User: The target is a DUF6664 domain-containing protein from Eubacteriales, possibly just one domain of it.

Target sequence: MAKDLSFSTFLDEYDTDFFDYLSKTSTACHSETRYKELTEKIKTLYEQYPNVRKVLDVDRPCELSAEECTALSEVLKCKNEIANLELKEVYFKGCIDCVSYLKKLSIL

My starting design is a 93-residue minibinder: SNMSLDELLDGARRLLNVAKNIIRNVQTGIMDFKTGEAEMAEADADMDALIAEARALGQIPEEQVARAEKHFKRKLKKYQKKYDRVAAEVKAQ

In silico complex, binder last:
């Protein structure tokens, strides 16, 4: 009965904690020149094309002009590059955490 | 119009993702904190509207709707607290 009515999941709680982890882990790359260039470009594109932000970040579908579709493509390119920069930092953090864990276990 | 439990849960999860996007955009400077505040309030109102629609359609047992409401409103409050911290840090700069 209670199990069949449950929609609260262990993953839902992890999602919030993981969001915090990624936010804190990626802060090192937020000050990098390229990262700032990419976020500034997204900011400019969102200010010029508000419907692009609505589609991407608000999940509200709307019809886009060809010019707006070009802007959407540019935002996606920026977001992909940002994601790669952040993924690199998370990967290194994982490596560092693993070394620290092995040291605590006296394996290293 | 119909709404299953899965559709209610999917819609609510999408609104949590919207809140996460707002927090990231304000944190990284893509969005100013006043706009972010208004957008967070809109996401909260949209969550209330989604739950109200589920109740009005009457196709999901009320006990399940009430549990979804409690769960997702709690999560959204957690994201609101995270937003408040991020906004305060941005204002201090």
């Amino acid at each position: 009965m209670a199990k069949d009515l449950s929609f609260s999941t262990f993953l839902d709680e992890y999602d919030t904690d993981f969001f915090d982890y990624l936010s804190k882990t990626s802060t090192a790359c937020h000050s990098e020149t390229r990262y700032k260039e990419l976020t500034e470009k997204i900011k400019t594109l969102y200010e010029q094309y508000p419907n692009v932000r609505k589609v991407l970040d608000v999940d509200r579908p709307c019809e886009l002009s060809a010019e707006e579709c070009t802007a959407l493509s540019e935002v996606l390119k920026c977001k992909n590059e940002i994601a790669n920069l952040e993924l690199k930092e998370v990967y290194f953090k994982g490596c560092i955490d693993c070394v620290s864990y092995l040291k605590k276990l006296s394996i290293l | 119009s119909n709404m299953s439990l899965d559709e209610l849960l999917d819609g609510a999860r999408r609104l949590l993702n919207v809140a996460k996007n707002i927090i990231r955009n304000v944190q990284t400077g893509i969005m100013d904190f006043k706009t972010g505040e208004a957008e967070m309030a809109e996401a909260d109102a949209d969550m209330d509207a989604l739950i109200a629609e589920a109740r009005a359609l009457g196709q999901i047992p009320e006990e399940q709707v009430a549990r979804a409401e409690k769960h997702f409103k709690r999560k959204l409050k957690k994201y609101q607290k995270k937003y408040d911290r991020v906004a305060a840090e941005v204002k201090a700069q």

Where does it sit on the target?

Advisor: It covers a largely helical site. A target loop carrying F7 leads into an acidic stretch around F19, while target T39, I42 and Y46 form a patch for the binder loop after helix 1. Target R53, D57, D59 and R60 offer charged partners to binder helices 1 and 2. All structures and binding changes here are computed predictions, not laboratory measurements.

User: Call the best design so far the reference. Does the binder replacement E63F favour binding or disfavour it?

Advisor: Neither, the prediction suggests. Position 63, in helix 3, has no lasting contact with the target as glutamate or phenylalanine, so the ring seems to have nothing to grip. The starting design remains the reference.

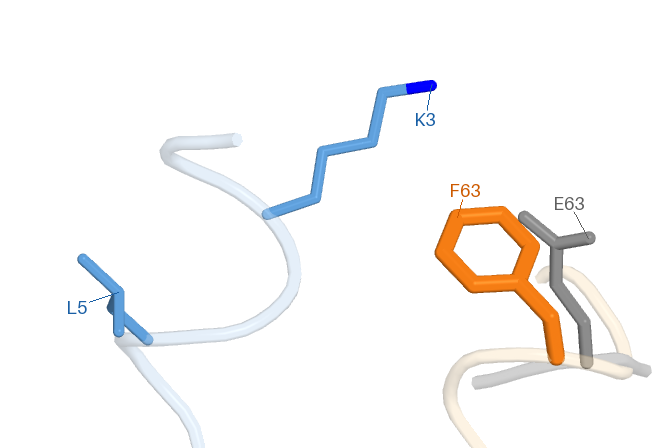
E63F with target K3 and L5, showing the old side chain in gray, the new one in orange and target residues in blue. The close-ups each come from a single predicted structure, whose polar contacts are dashed; some don't hold up in repeat predictions, and the text doesn't count them.

User: Evaluate how M31L affects the binder compared with the reference.

Advisor: It is predicted to outperform the reference, and takes its place. Both side chains rest against target R53 from the binder loop, while binder K75 and K78 lose polar links to target T16 and E13. These contacts don't explain the gain, though the less flexible leucine may cost less to hold still.

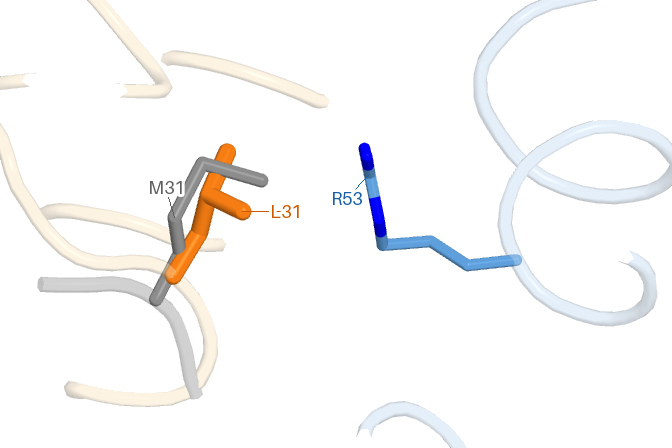
M31L beside target R53.

User: Could you say whether K75L is a favourable change?

Advisor: Yes, it is modelled as favourable, and it is carried forward. In helix 3, lysine's salt bridge to target D15 gives way to leucine packing against target D12 and T16. Binder R13, Q27 and R67 also gain hydrogen bonds. Even on an acidic surface, a snug nonpolar side chain may be worth more than an exposed charge pair.

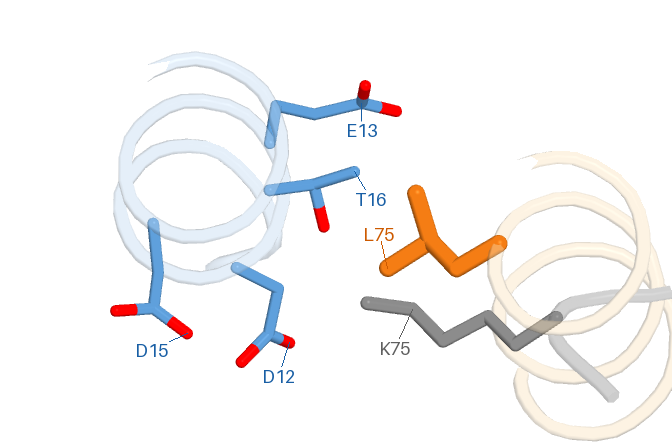
K75L among target D12, E13, D15 and T16.

User: I'm thinking about R85A. Worth it?

Advisor: Not for binding; no change is expected, so R85 stays. Alanine removes a helix 3 salt bridge to target D20, and binder K82 comes away from target F19 and D20. Those contacts appear dispensable here.

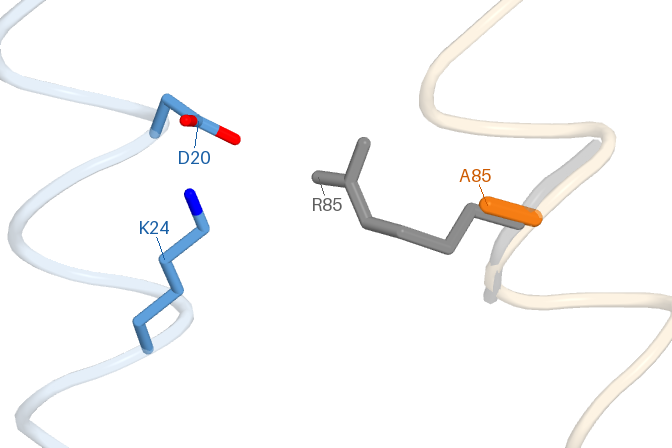
R85A with target D20 and K24.

User: State whether I30L is favourable or unfavourable.

Advisor: Unfavourable, by prediction. In the binder loop, isoleucine nestles against target T39, I42 and Y46. Leucine exchanges Y46 for target K43, and binder L31 loses target R53. Since the two side chains are equal in size, the position of the branch probably matters.

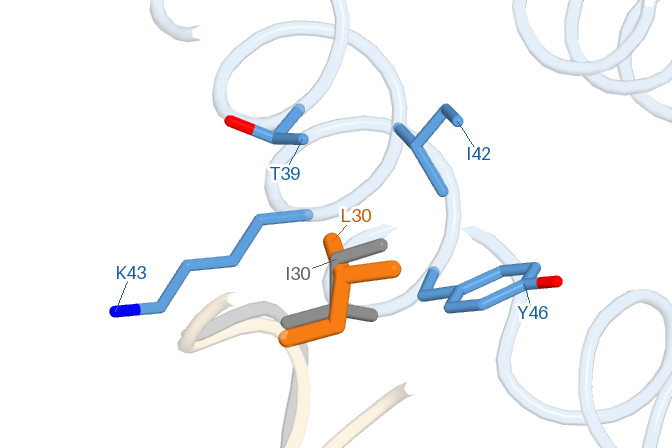
I30L against target T39, I42, K43 and Y46.

User: Following R74Y, how does the binder compare with the reference?

Advisor: It is expected to bind comparably, and the reference stands. Tyrosine gives up the salt bridge from helix 3 to target E13 and finds no stable partner. Binder K78 meanwhile pairs with target D17, which may compensate.

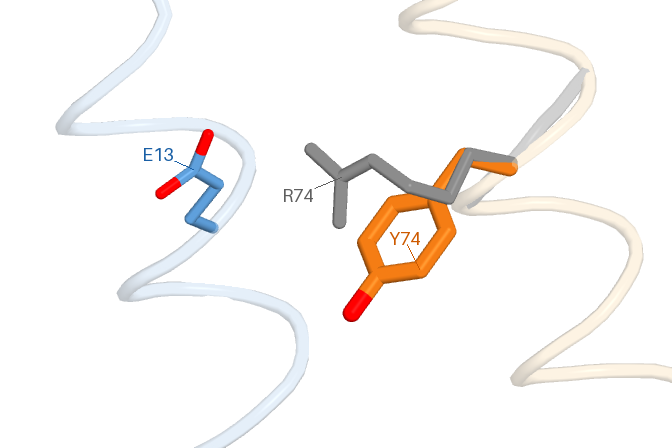
R74Y beside target E13.

User: Does N21Y/N25I/Q27S favour binding or disfavour it?

Advisor: It strongly disfavours predicted binding. In the reference's helix 1, N21 and N25 hydrogen-bond to target D57, while Q27 bonds to target S23 and leans on target H30. The mutant cannot be placed reliably, so its contacts are unknown. Disrupting that polar network is a plausible cause, but no single replacement can be blamed.

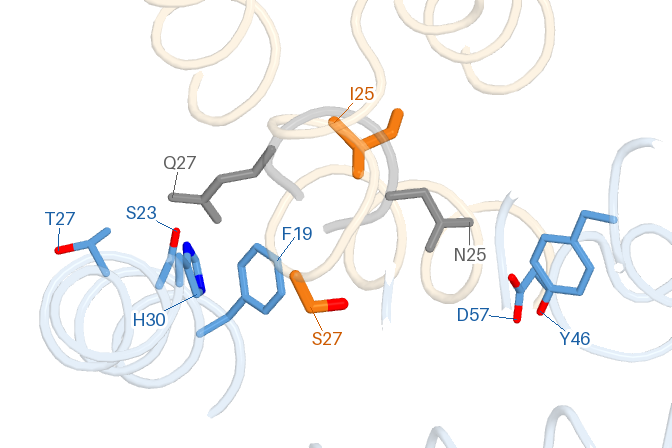
Q27S and N25I, with the mutant laid onto the reference pose, among target F19, S23, T27, H30, Y46 and D57.

User: Evaluate L5M against the reference.

Advisor: It probably matches the reference in computed binding, and is not kept. Binder L5, early in helix 1, touches the target's own L5 and F7. Methionine, also nonpolar, retains only F7, at no apparent cost.

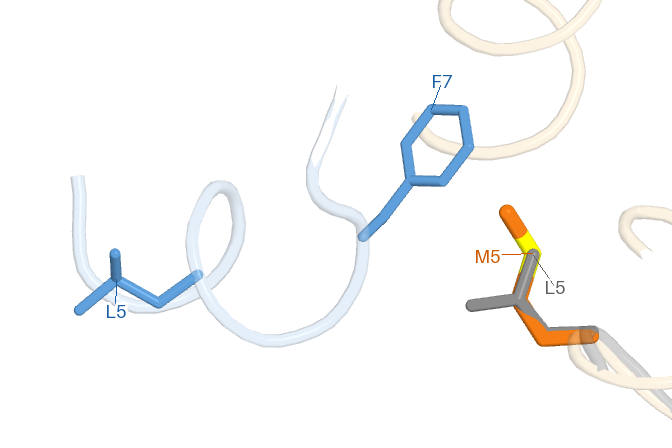
Binder L5M with target L5 and F7.

User: Could you say whether L5P is favourable?

Advisor: It is predicted to be neutral, so leucine stays. Proline lets go of target L5 and F7; binder R67 also loses its hydrogen bond to the F7 backbone, and binder L75 leaves target T16. This reference seems to manage without contact from position 5.

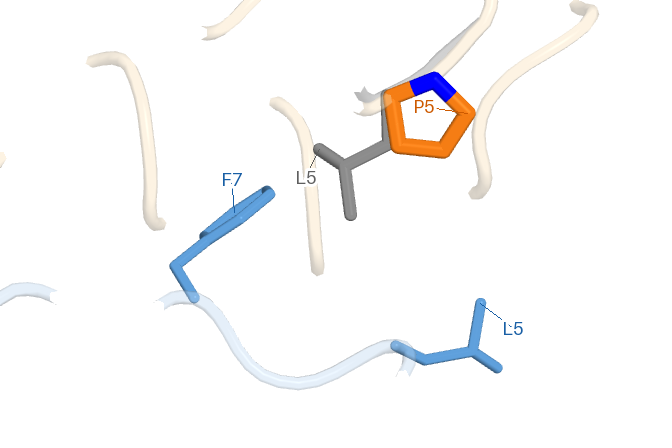
Binder L5P with target L5 and F7.

User: I'm considering I30E/E39Q/D46E. Worth it?

Advisor: Probably not; binding is predicted to fall sharply. In the loop, E30 loses target Y46, although it pairs with target K79. In helix 2, Q39 reduces a salt bridge with target R53 to a hydrogen bond, while E46 keeps the bridge to target R60. Binder R14 also loses target D59. Putting charge against a largely nonpolar patch may be costly, but the effects can't be separated.

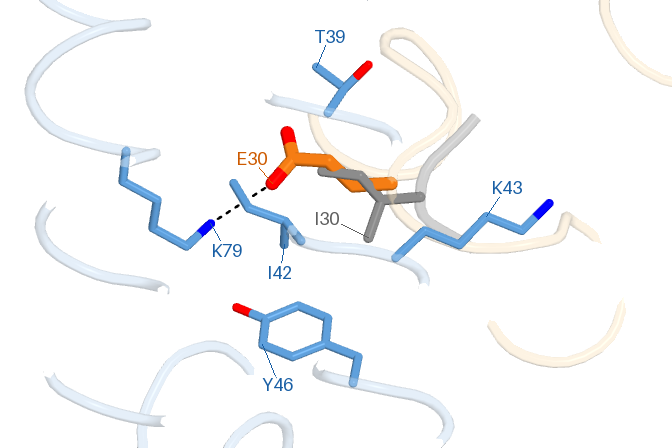
I30E with target T39, I42, K43, Y46 and K79.

User: State whether I30T is favourable or unfavourable.

Advisor: Unfavourable for modelled binding. Threonine branches like isoleucine but is smaller and polar. It keeps target T39 and I42 and picks up K43, yet misses Y46, as leucine and glutamate do. Reaching that target ring may be what sets isoleucine apart.

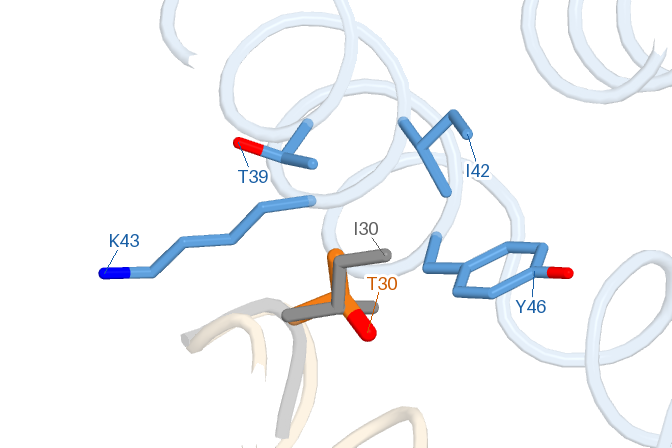
I30T against target T39, I42, K43 and Y46.

User: Following R67E/H71Q/K82I, how does the binder compare?

Advisor: It is predicted to bind better, and becomes the reference. Along helix 3, E67 still touches target F7 but loses the backbone hydrogen bond, Q71 keeps target T9 but releases D12, and I82 lies against target F19 and D20 as lysine does. Binder Q64 gains a hydrogen bond to target S6. Isoleucine may suit the F19 ring better, but the credit belongs to the whole set.

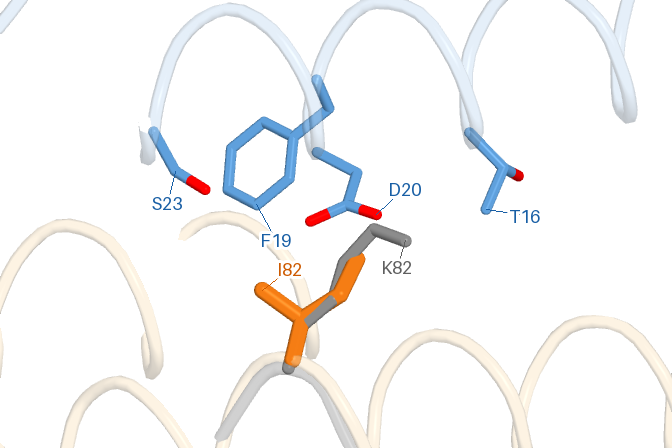
K82I with target T16, F19, D20 and S23.

User: Does E39L/Q64L/I82F favour binding or disfavour it?

Advisor: It disfavours binding in the prediction. L39 only grazes target R53, where glutamate forms a salt bridge, and L64 in helix 3 loses target S6. The bulkier F82 adds target T16, and the binder settles differently. Lost polar pairing or added bulk could each be responsible.

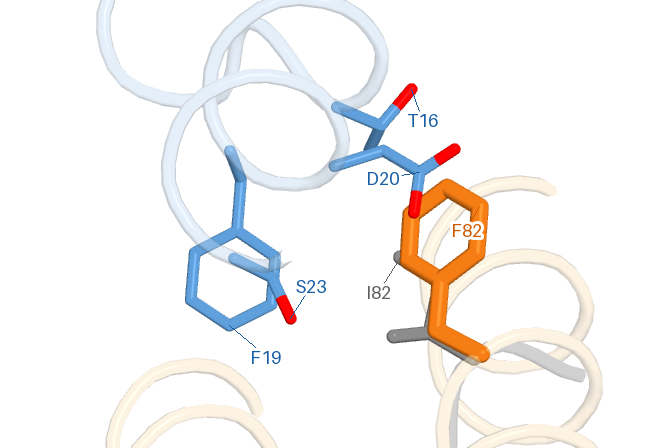
I82F with target T16, F19, D20 and S23.

User: Evaluate how L9V/L31Y/Q64F affects the binder.

Advisor: It is expected to underperform the reference. The binder moves, and position 9 in helix 1 trades target F7 for F10. Y31 adds a hydrogen bond to target R53, but F64 cannot keep glutamine's bond to target S6. Disturbed packing around F7 may outweigh the added bond.

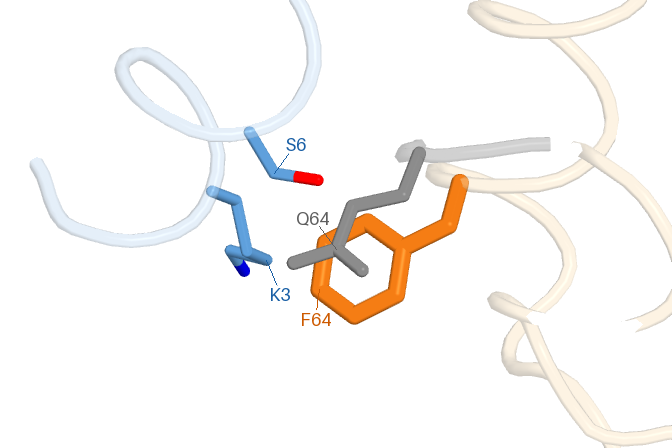
Q64F with target K3 and S6.

User: Could you say whether A68V/F72Q/L75H is favourable?

Advisor: No, it is computed to be unfavourable. In helix 3, V68 loses target F7, Q72 loses target T9, and H75 keeps target E13 but not D12. This face of the helix seems to depend on closely fitted nonpolar side chains, though each replacement's share is unclear.

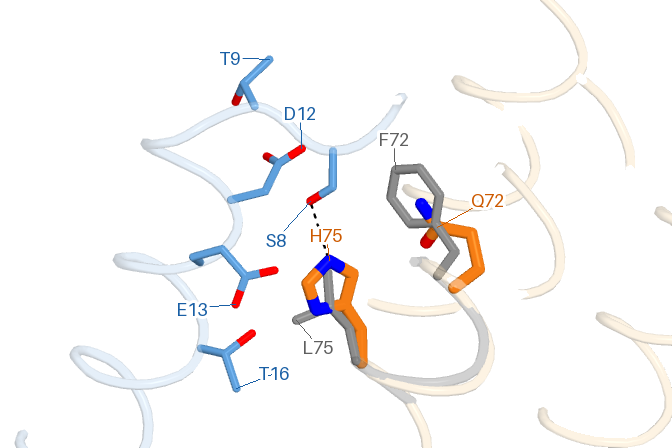
L75H and F72Q with target S8, T9, D12, E13 and T16.

User: What about A12L/T35D/Q64I? Worth it?

Advisor: Probably not; a large drop in binding is predicted. Binder positions 12 and 35, in helices 1 and 2, have no persistent target contact before or after. I64 abandons target S6 for F7, the binder is displaced, and its R13 loses target S8 and D12. The S6 hydrogen bond may matter, but indirect effects of the other replacements remain possible.

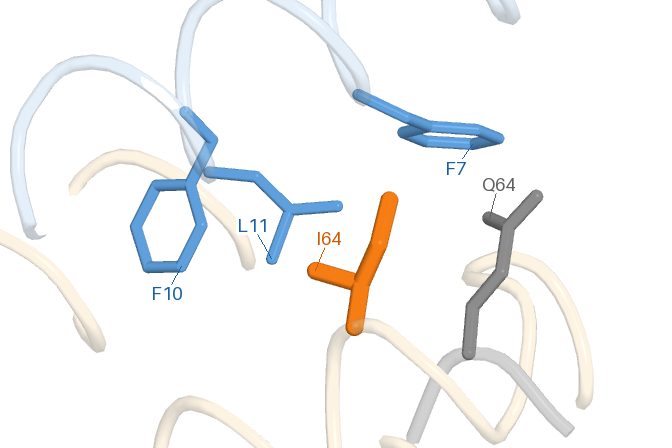
Q64I, with the old binder laid onto the new pose, beside target F7, F10 and L11.

User: State whether L5Q is favourable or unfavourable.

Advisor: Strongly unfavourable, as modelled. Glutamine loses target F7, and as the binder repositions, its L9 also leaves F7 and its R13 loses contacts with target S8 and D12. Lost packing at position 5 can't be the whole explanation, since proline loses it harmlessly in the earlier reference. Perhaps a polar side chain is the problem, or the current reference relies more on this corner.

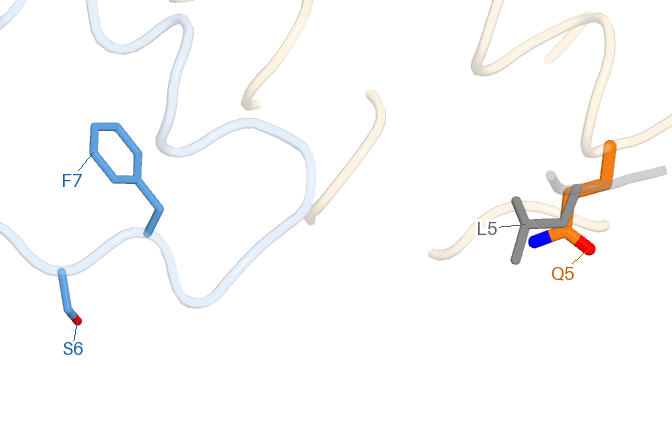
Binder L5Q with target S6 and F7.

User: Following K20A, how does the binder compare?

Advisor: Its predicted binding is worse than the reference's. K20, in helix 1, forms a salt bridge with target D15 and lies along target F19. Alanine keeps only F19, and the binder slides, bringing helix 1 onto target F10. The charge pair probably helps hold the helix in register.

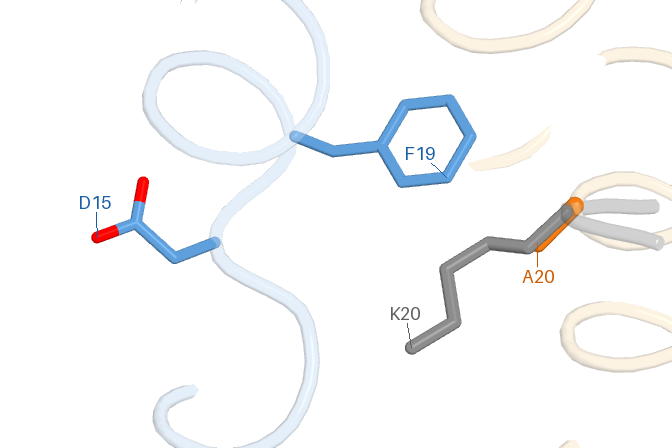
K20A with target D15 and F19.

User: Does N21Y alone favour binding or disfavour it?

Advisor: It is predicted to disfavour it. Tyrosine still touches target D57 but loses asparagine's hydrogen bond to that backbone, and helix 1 again moves onto target F10. A small amide appears to fit here better than a large ring.

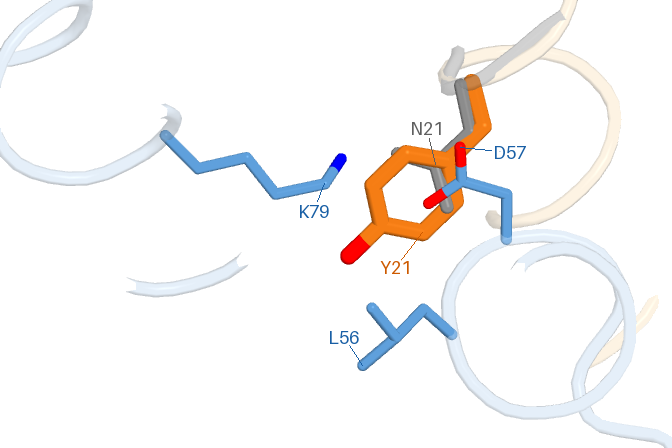
N21Y with target L56, D57 and K79.

User: Which design ranks best overall?

Advisor: The mutant carrying M31L/R67E/H71Q/K75L/K82I, whose predicted binding is far better than the starting design's.

Its sequence: SNMSLDELLDGARRLLNVAKNIIRNVQTGILDFKTGEAEMAEADADMDALIAEARALGQIPEEQVAEAEKQFKRLLKKYQKIYDRVAAEVKAQ

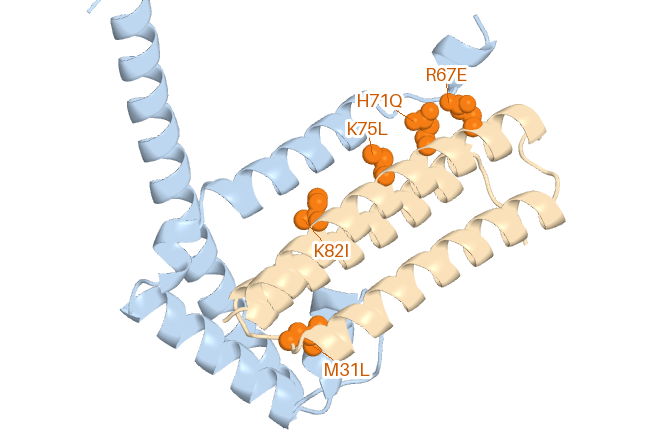
The final complex, with the target in pale blue, the binder in pale orange and side chains that differ from the start as orange spheres.

User: What does this target want from a binder?

Advisor: The predictions favour polar anchors on helix 1: lysine at 20 for target D15 and asparagine at 21 for the backbone of target D57. In the loop, they favour isoleucine at 30, reaching target Y46, and leucine at 31 against target R53. On helix 3 they prefer leucine to lysine at 75, despite the acidic surroundings, and favour E67, Q71 and I82 as a set.

Combined replacements give less direct support for keeping the binder's polar N25, Q27, E39 and Q64, and its nonpolar L9, A68 and F72. Binder positions 63, 74 and 85 tolerate the replacements tried, so not every salt bridge seems to count equally.

The predictions argue against reshaping I30 or making it polar, trimming K20, putting a bulky ring at 21, or placing glutamine at binder position 5 beside target F7.